The binder covers a largely hydrophobic surface of helices and loops, with charged side chains at its margins. The target is a STAS domain-containing protein from Nitrospiraceae, possibly a single domain of it.

Target sequence: MVRLTVKATQNGTTTVEIEGRIVSEWINVVESECQGLLAQGNHVVLDFSAVNFVGEDGVRMIRRLIIKGCQIKNCPSFIQPILFT

Starting design, an 80-residue helical minibinder: DKEEEFIEEFKEFLESAEEYIKEMDGSEEEAEKLLKWLEKIVKAAMKKNKDNKELVKRLRKLKKKIEKRIRKIIKEKKKK

The two are predicted to dock like this:
């Protein structure tokens, strides 16, 4: 129940738009896609504007991507603190 | 106005979680874990906004409301 839209921009920045719920098997889908983009040398930005829900394992996965250099945007203010604690 | 937008976004997040719990094929245990996760998120929001008594009060009410609704769903899953 997740849709990923990959938008490459000039300058090697890739935005991954995430739509839906970051739960269950979809967590691995998001992580694998983003890891592949990072391995290609992309600067990856995760767009949360269409994310409806994120579970605890989803937050742990997103933290792993942030540690690897991903940035996030449009994250709800009530989720943002738990991503960095 | 900013507080109203925050509360509305938070309500939508909690409602999406409720829908997920209804749809999931998971056990009662998985639904309980999700409920604990939601409580953790609400508590973090209350702690971050502790100096805004009205917002904390609204968050506490939301917490109670969603807990009731989710426990009702969990109870219904037990019957199946």
């Amino acid at each position: 129940m997740v849709r990923l839209t990959v938008k490459a921009t000039q300058n090697g920045t890739t935005t991954v738009e995430i739509e839906g719920r970051i739960v269950s098997e979809w967590i691995n889908v998001v992580e694998s896609e983003c890891q592949g983009l990072l391995a290609q040398g992309n600067h990856v930005v995760l767009d949360f504007s269409a994310v409806n829900f994120v579970g605890e394992d989803g937050v742990r996965m997103i933290r792993r991507l942030i540690i690897k250099g991903c940035q996030i945007k449009n994250c709800p203010s009530f989720i943002q603190p738990i991503l960095f604690t | 106005d900013k507080e109203e937008e925050f509360i509305e976004e938070f309500k939508e997040f909690l409602e999406s979680a409720e829908e997920y719990i209804k749809e999931m094929d998971g056990s009662e245990e998985e639904a309980e874990k999700l409920l604990k996760w939601l409580e953790k998120i609400v508590k973090a929001a209350m702690k971050k906004n502790k100096d805004n008594k009205e917002l904390v009060k609204r968050l506490r009410k939301l917490k109670k409301k969603i807990e009731k609704r989710i426990r009702k769903i969990i109870k219904e899953k037990k019957k199946k």

Every structure and binding outcome here is computed, not measured. Each design is compared with the baseline, the best design up to that point.

## Design 1: F10->M

What happens when F10, in the binder's first helix, becomes methionine?

Result: Computed binding goes up. Both side chains rest against target F78, but flexible methionine may fit better. Elsewhere, binder W37 gains contact with target F53, while binder Y20 and I41 lose their links to target S24 and I82, respectively. This becomes the baseline.

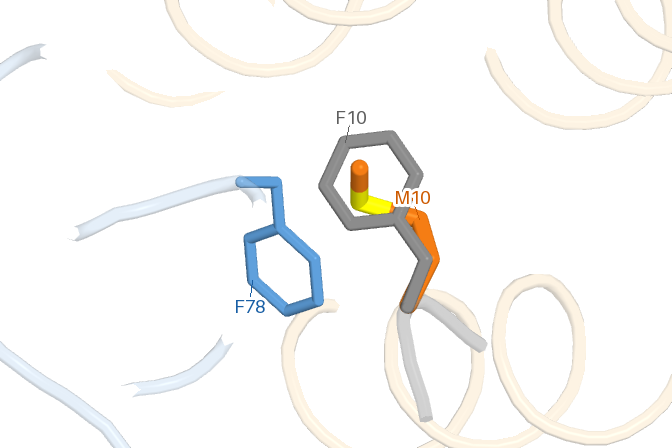
F10->M beside target F78, with the old side chain gray, the new one orange and target residues blue. Only one of the repeated predictions is pictured each time, with dashes for its possible hydrogen bonds; some don't hold up in repeat predictions, and the text doesn't count them.

## Design 2: M10->I, W37->K

How does isoleucine at 10 fare alongside lysine in the second helix?

Result: The design is predicted to bind worse. Binder I10 still meets target F78. Binder W37 lies across target F53, G55, E56 and V59 and hydrogen-bonds to the V54 backbone, whereas lysine reaches only I82, and the binder shifts. Losing the ring probably matters, though neither substitution is isolated.

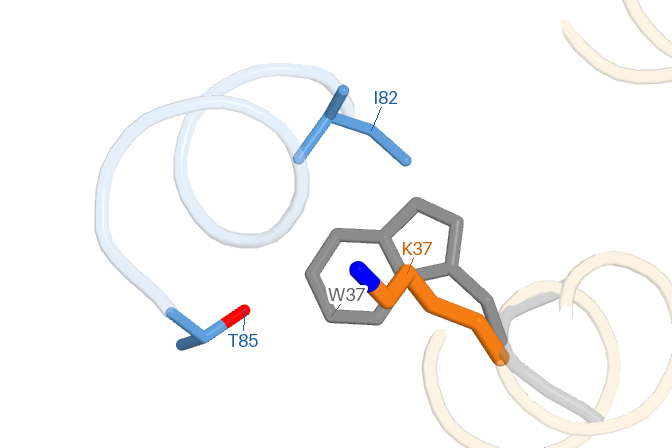
W37->K near target I82 and T85, with the old binder laid onto the new pose.

## Design 3: W37->L

Can leucine stand in for tryptophan?

Result: Computed binding goes down sharply. Leucine keeps target G55 and E56 but loses F53, V59 and the V54 hydrogen bond. Binder K40's salt bridge to target E56 also disappears. The site seems to need tryptophan's breadth and ring NH as well as its hydrophobicity.

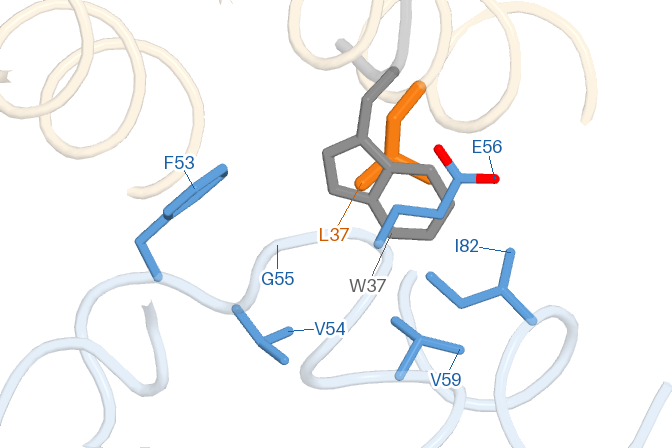
W37->L among target F53, V54, G55, E56, V59 and I82.

## Design 4: E18->I

Does replacing a first-helix glutamate with isoleucine matter?

Result: Computed binding stays about the same. Neither residue makes lasting contact with the target, which probably explains the tolerance. The baseline keeps E18.

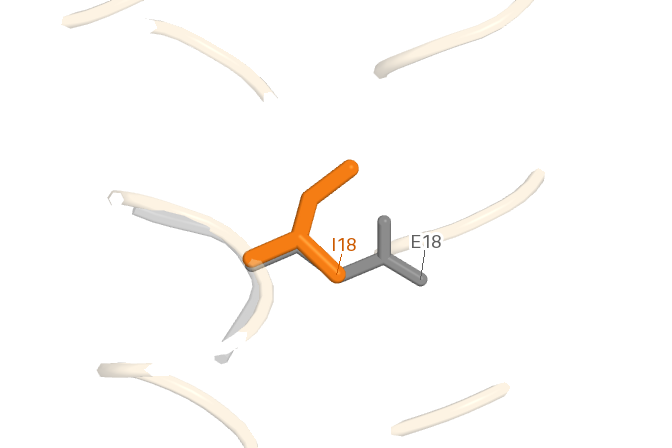
E18->I, with no target residue close enough to draw.

## Design 5: E9->D

What if the glutamate at 9 is shortened?

Result: The design is predicted to bind about as well. Aspartate keeps both the charge and the contact with target F78, so the extra length appears unimportant. The baseline stands.

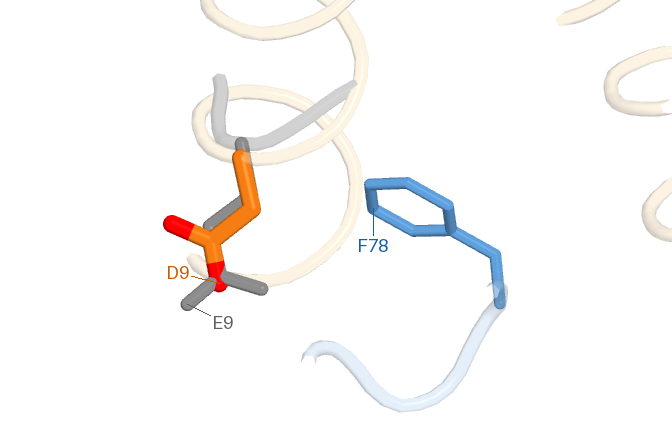
E9->D beside target F78.

## Design 6: F6->P, K33->R

How does proline in the first helix combine with arginine in the second?

Result: Computed binding goes down. Binder F6 leans on target F78, a contact proline fails to keep, and proline can also disturb a helix. Neither residue at 33 engages the target steadily, making position 6 the likelier cause.

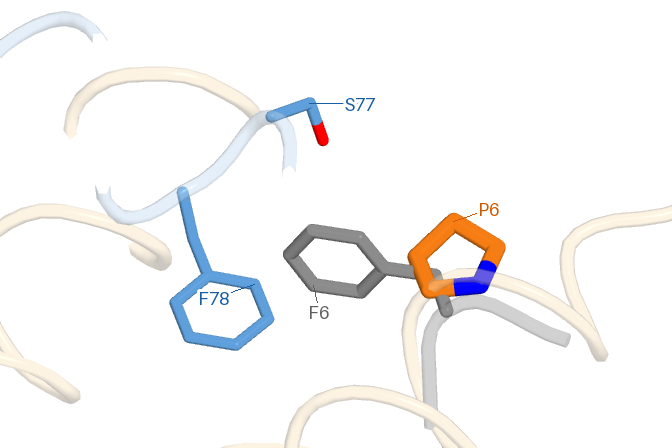
F6->P near target S77 and F78.

## Design 7: Y20->W, L34->K

What follows from a larger ring at 20 and a positive charge at 34?

Result: The pair is predicted to bind much worse. Binder W20 keeps target V23 but trades R21 for F53 and G55. Binder K34 gives up leucine's contact with target F53 for a salt bridge to D57. Binder W37 meanwhile loses target F53 and its backbone hydrogen bond, a disturbance that may outweigh the gains.

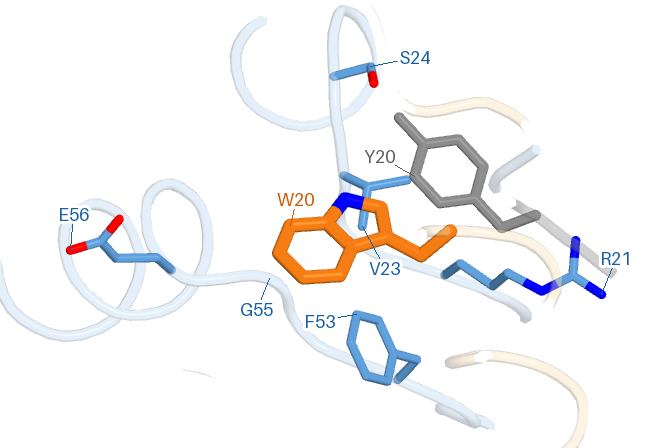
Y20->W among target R21, V23, S24, F53, G55 and E56.

## Design 8: I41->T

How does threonine serve at 41, in the second helix?

Result: Computed binding drops steeply. Isoleucine sits against target I79, while threonine meets I82 instead, and binder F13 loses target V54. A smaller, polar side chain probably suits this oily patch poorly.

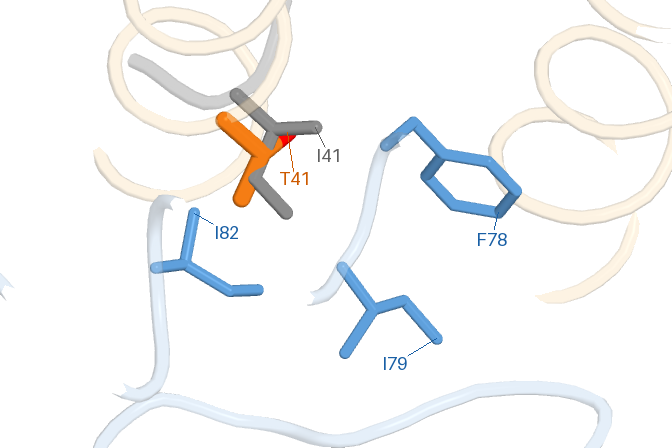
I41->T near target F78, I79 and I82.

## Design 9: E9->W, W37->R

What if tryptophan arrives at 9 while arginine replaces it at 37?

Result: The design is predicted to bind far worse. No reliable bound arrangement emerges, so new contacts cannot be read. Losing binder W37's hold on target F53 through V59 would fit design 3, but W9 may contribute too.

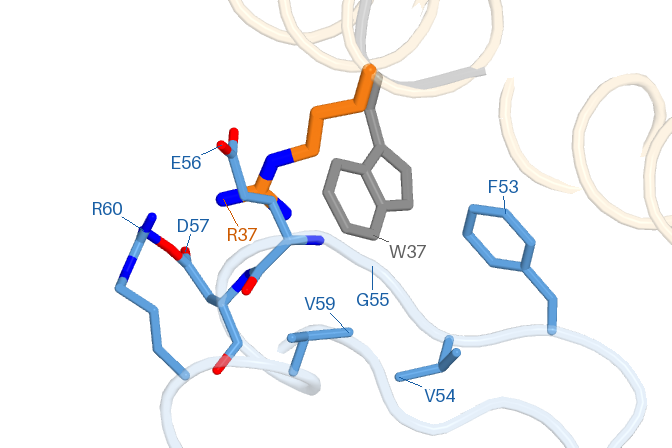
W37->R laid onto the baseline's pose, near target F53, V54, G55, E56, D57, V59 and R60.

## Design 10: F6->G

What does removing the side chain at 6 do?

Result: Computed binding goes down. The contact with target F78 vanishes, and binder I41 loses target I79. As with proline, the missing ring is a plausible cause, though glycine may also loosen the helix.

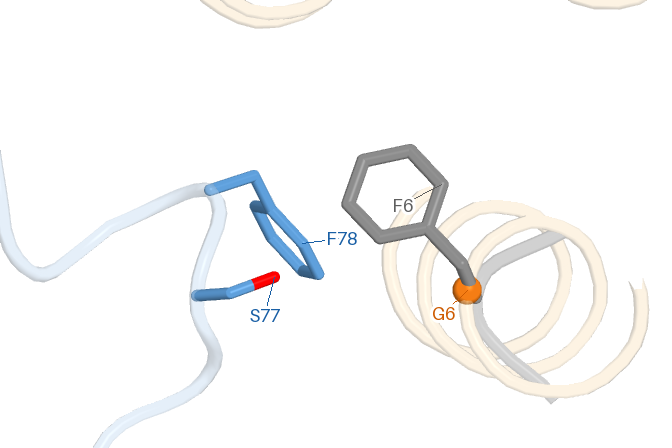
F6->G near target S77 and F78.

## Design 11: M10->Q

Can similarly sized glutamine replace methionine?

Result: It is predicted to bind much worse. Glutamine still touches target F78, but binder F6 slips from there to target S77, and binder F13 loses target V54 and I79. A polar amide seems to unsettle this hydrophobic cluster.

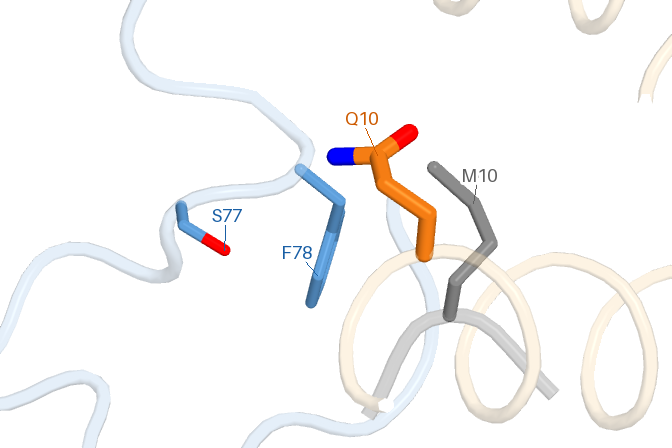
M10->Q beside target S77 and F78.

## Design 12: E18->I, K75->E

What happens when isoleucine at 18 accompanies a charge reversal in the third helix?

Result: Computed binding is essentially unchanged. Neither position holds a steady target contact before or after, consistent with design 4. Neither substitution is kept.

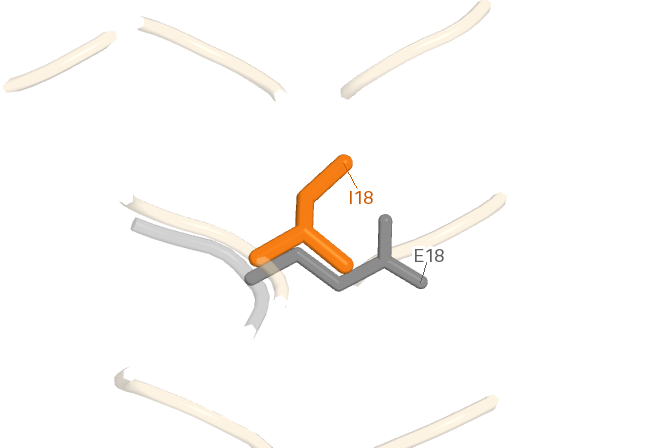
E18->I, with no target residue within drawing range.

## Design 13: A17->G, K48->R

How do glycine in the first helix and arginine in the second fare together?

Result: This design is predicted to bind better. Binder A17 rests on target F53, which glycine only grazes. Binder K48 merely brushes target S77 and P81, whereas arginine settles against P81. Its broad, flat end may suit the proline ring, but neither substitution can be credited alone. Both join the baseline.

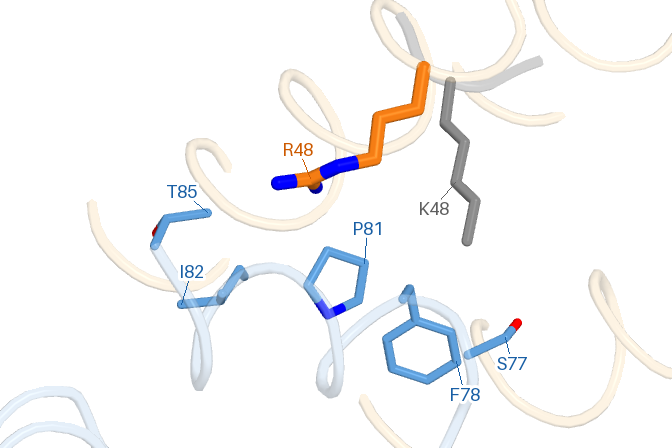
K48->R near target S77, F78, P81, I82 and T85.

## Design 14: F13->M

What does methionine do at 13, in the first helix?

Result: Computed binding goes down sharply. Binder F13 spans target F53, V54, F78 and I79, but methionine retains only the phenylalanines. Neighboring contacts loosen too, including binder I41's with target I79. A rigid ring apparently fills this space better than a flexible chain.

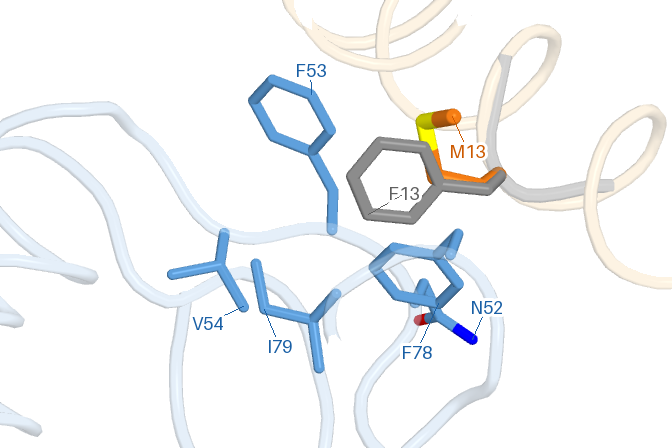
F13->M among target N52, F53, V54, F78 and I79.

## Design 15: F13->H, E23->D

What about histidine at 13 with a shorter acid at 23?

Result: Together they are predicted to bind far worse. The smaller, more polar ring loses target V54 and I79, as methionine does. Binder D23 hardly reaches target R21, with which glutamate forms a salt bridge. Either loss could contribute.

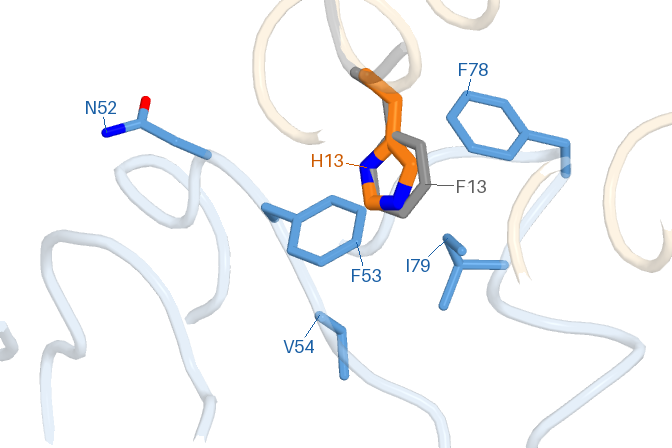
F13->H among target N52, F53, V54, F78 and I79.

## Design 16: F13->Y, I41->L

How do two conservative substitutions combine?

Result: Computed binding falls a long way. Tyrosine keeps phenylalanine's partners and adds a hydrogen bond to the target V54 backbone, while leucine still meets target I79. These contacts do not explain the decline. Burying a hydroxyl or altering the branching at 41 might carry a cost.

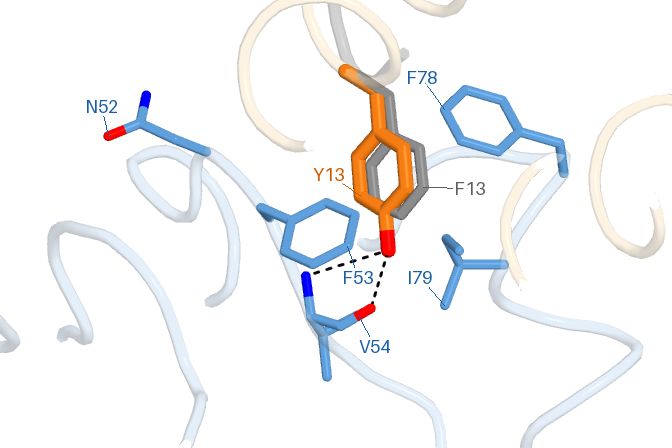
F13->Y among target N52, F53, V54, F78 and I79.

## Design 17: S16->Y, G17->F

What happens when two small first-helix neighbors become aromatic?

Result: The design is predicted to bind much worse. Binder Y16 touches target N52 but lacks serine's hydrogen bond to its backbone. Binder F17 presses on target F53, while binder F13 loses target V54 and I79 and binder F6 loses target F78. The added bulk may push the helix out of place.

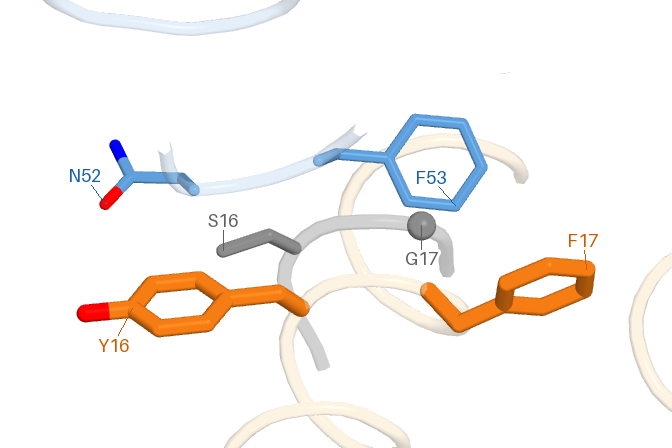
S16->Y and G17->F beside target N52 and F53.

## Design 18: E19->R, L34->F

What comes of reversing the charge at 19 and adding a ring at 34?

Result: Computed binding holds roughly level. Binder E19 only skims target R21, and arginine puts a like charge near it. Binder F34 makes fuller contact with target F53 than leucine does, but binder L38 loses that partner and binder S16 loses its hydrogen bond to target N52. Gains and losses may cancel, and the baseline stays.

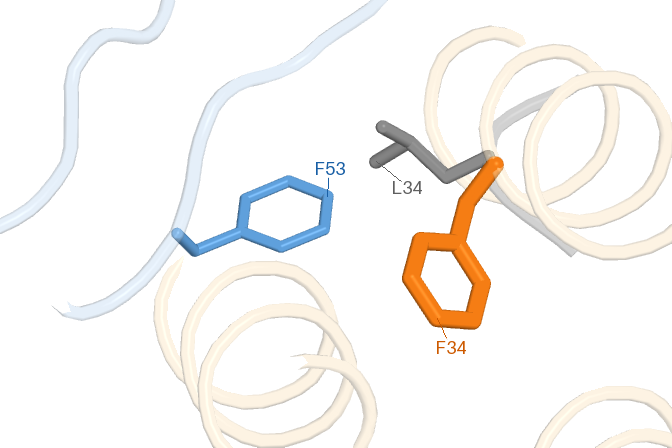
L34->F beside target F53.

## What the target wants

The best design overall is design 13, carrying F10->M, A17->G and K48->R. It is predicted to bind far better than the start, with a confidently modelled interface.

Final sequence: DKEEEFIEEMKEFLESGEEYIKEMDGSEEEAEKLLKWLEKIVKAAMKRNKDNKELVKRLRKLKKKIEKRIRKIIKEKKKK

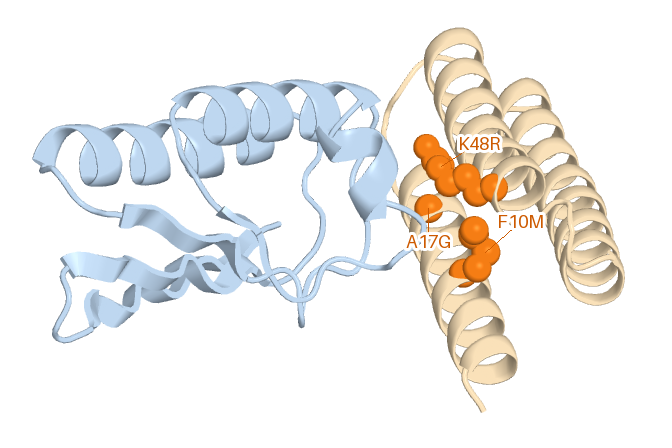
The final complex, with the target pale blue, the binder pale orange and side chains that differ from the start as orange spheres.

The predictions favor a closely fitted hydrophobic center. Binder F13 bridges target F53, V54, F78 and I79, while binder W37 covers target G55, E56 and V59 and hydrogen-bonds to the V54 backbone. Every design replacing either ring fares worse. Target F78 is best served by binder F6 and M10, target I79 by binder I41, and binder L38 adds contact with target F53.

Around this center, the predictions favor small residues at binder 16 and 17 together with arginine at 48, against target P81. The modelled rim also pairs binder Y20 with target R21 and V23, binder E23 with target R21, and binder K40 with target E56, though none of these is tested alone. Binder positions 18 and 75 appear tolerant.

The predictions argue against polar side chains at binder 10 and 41, removing the ring at 6, and paired bulky residues at 16 and 17. A new hydrogen bond or salt bridge does not by itself mean better computed binding, particularly when central contacts are lost along the way.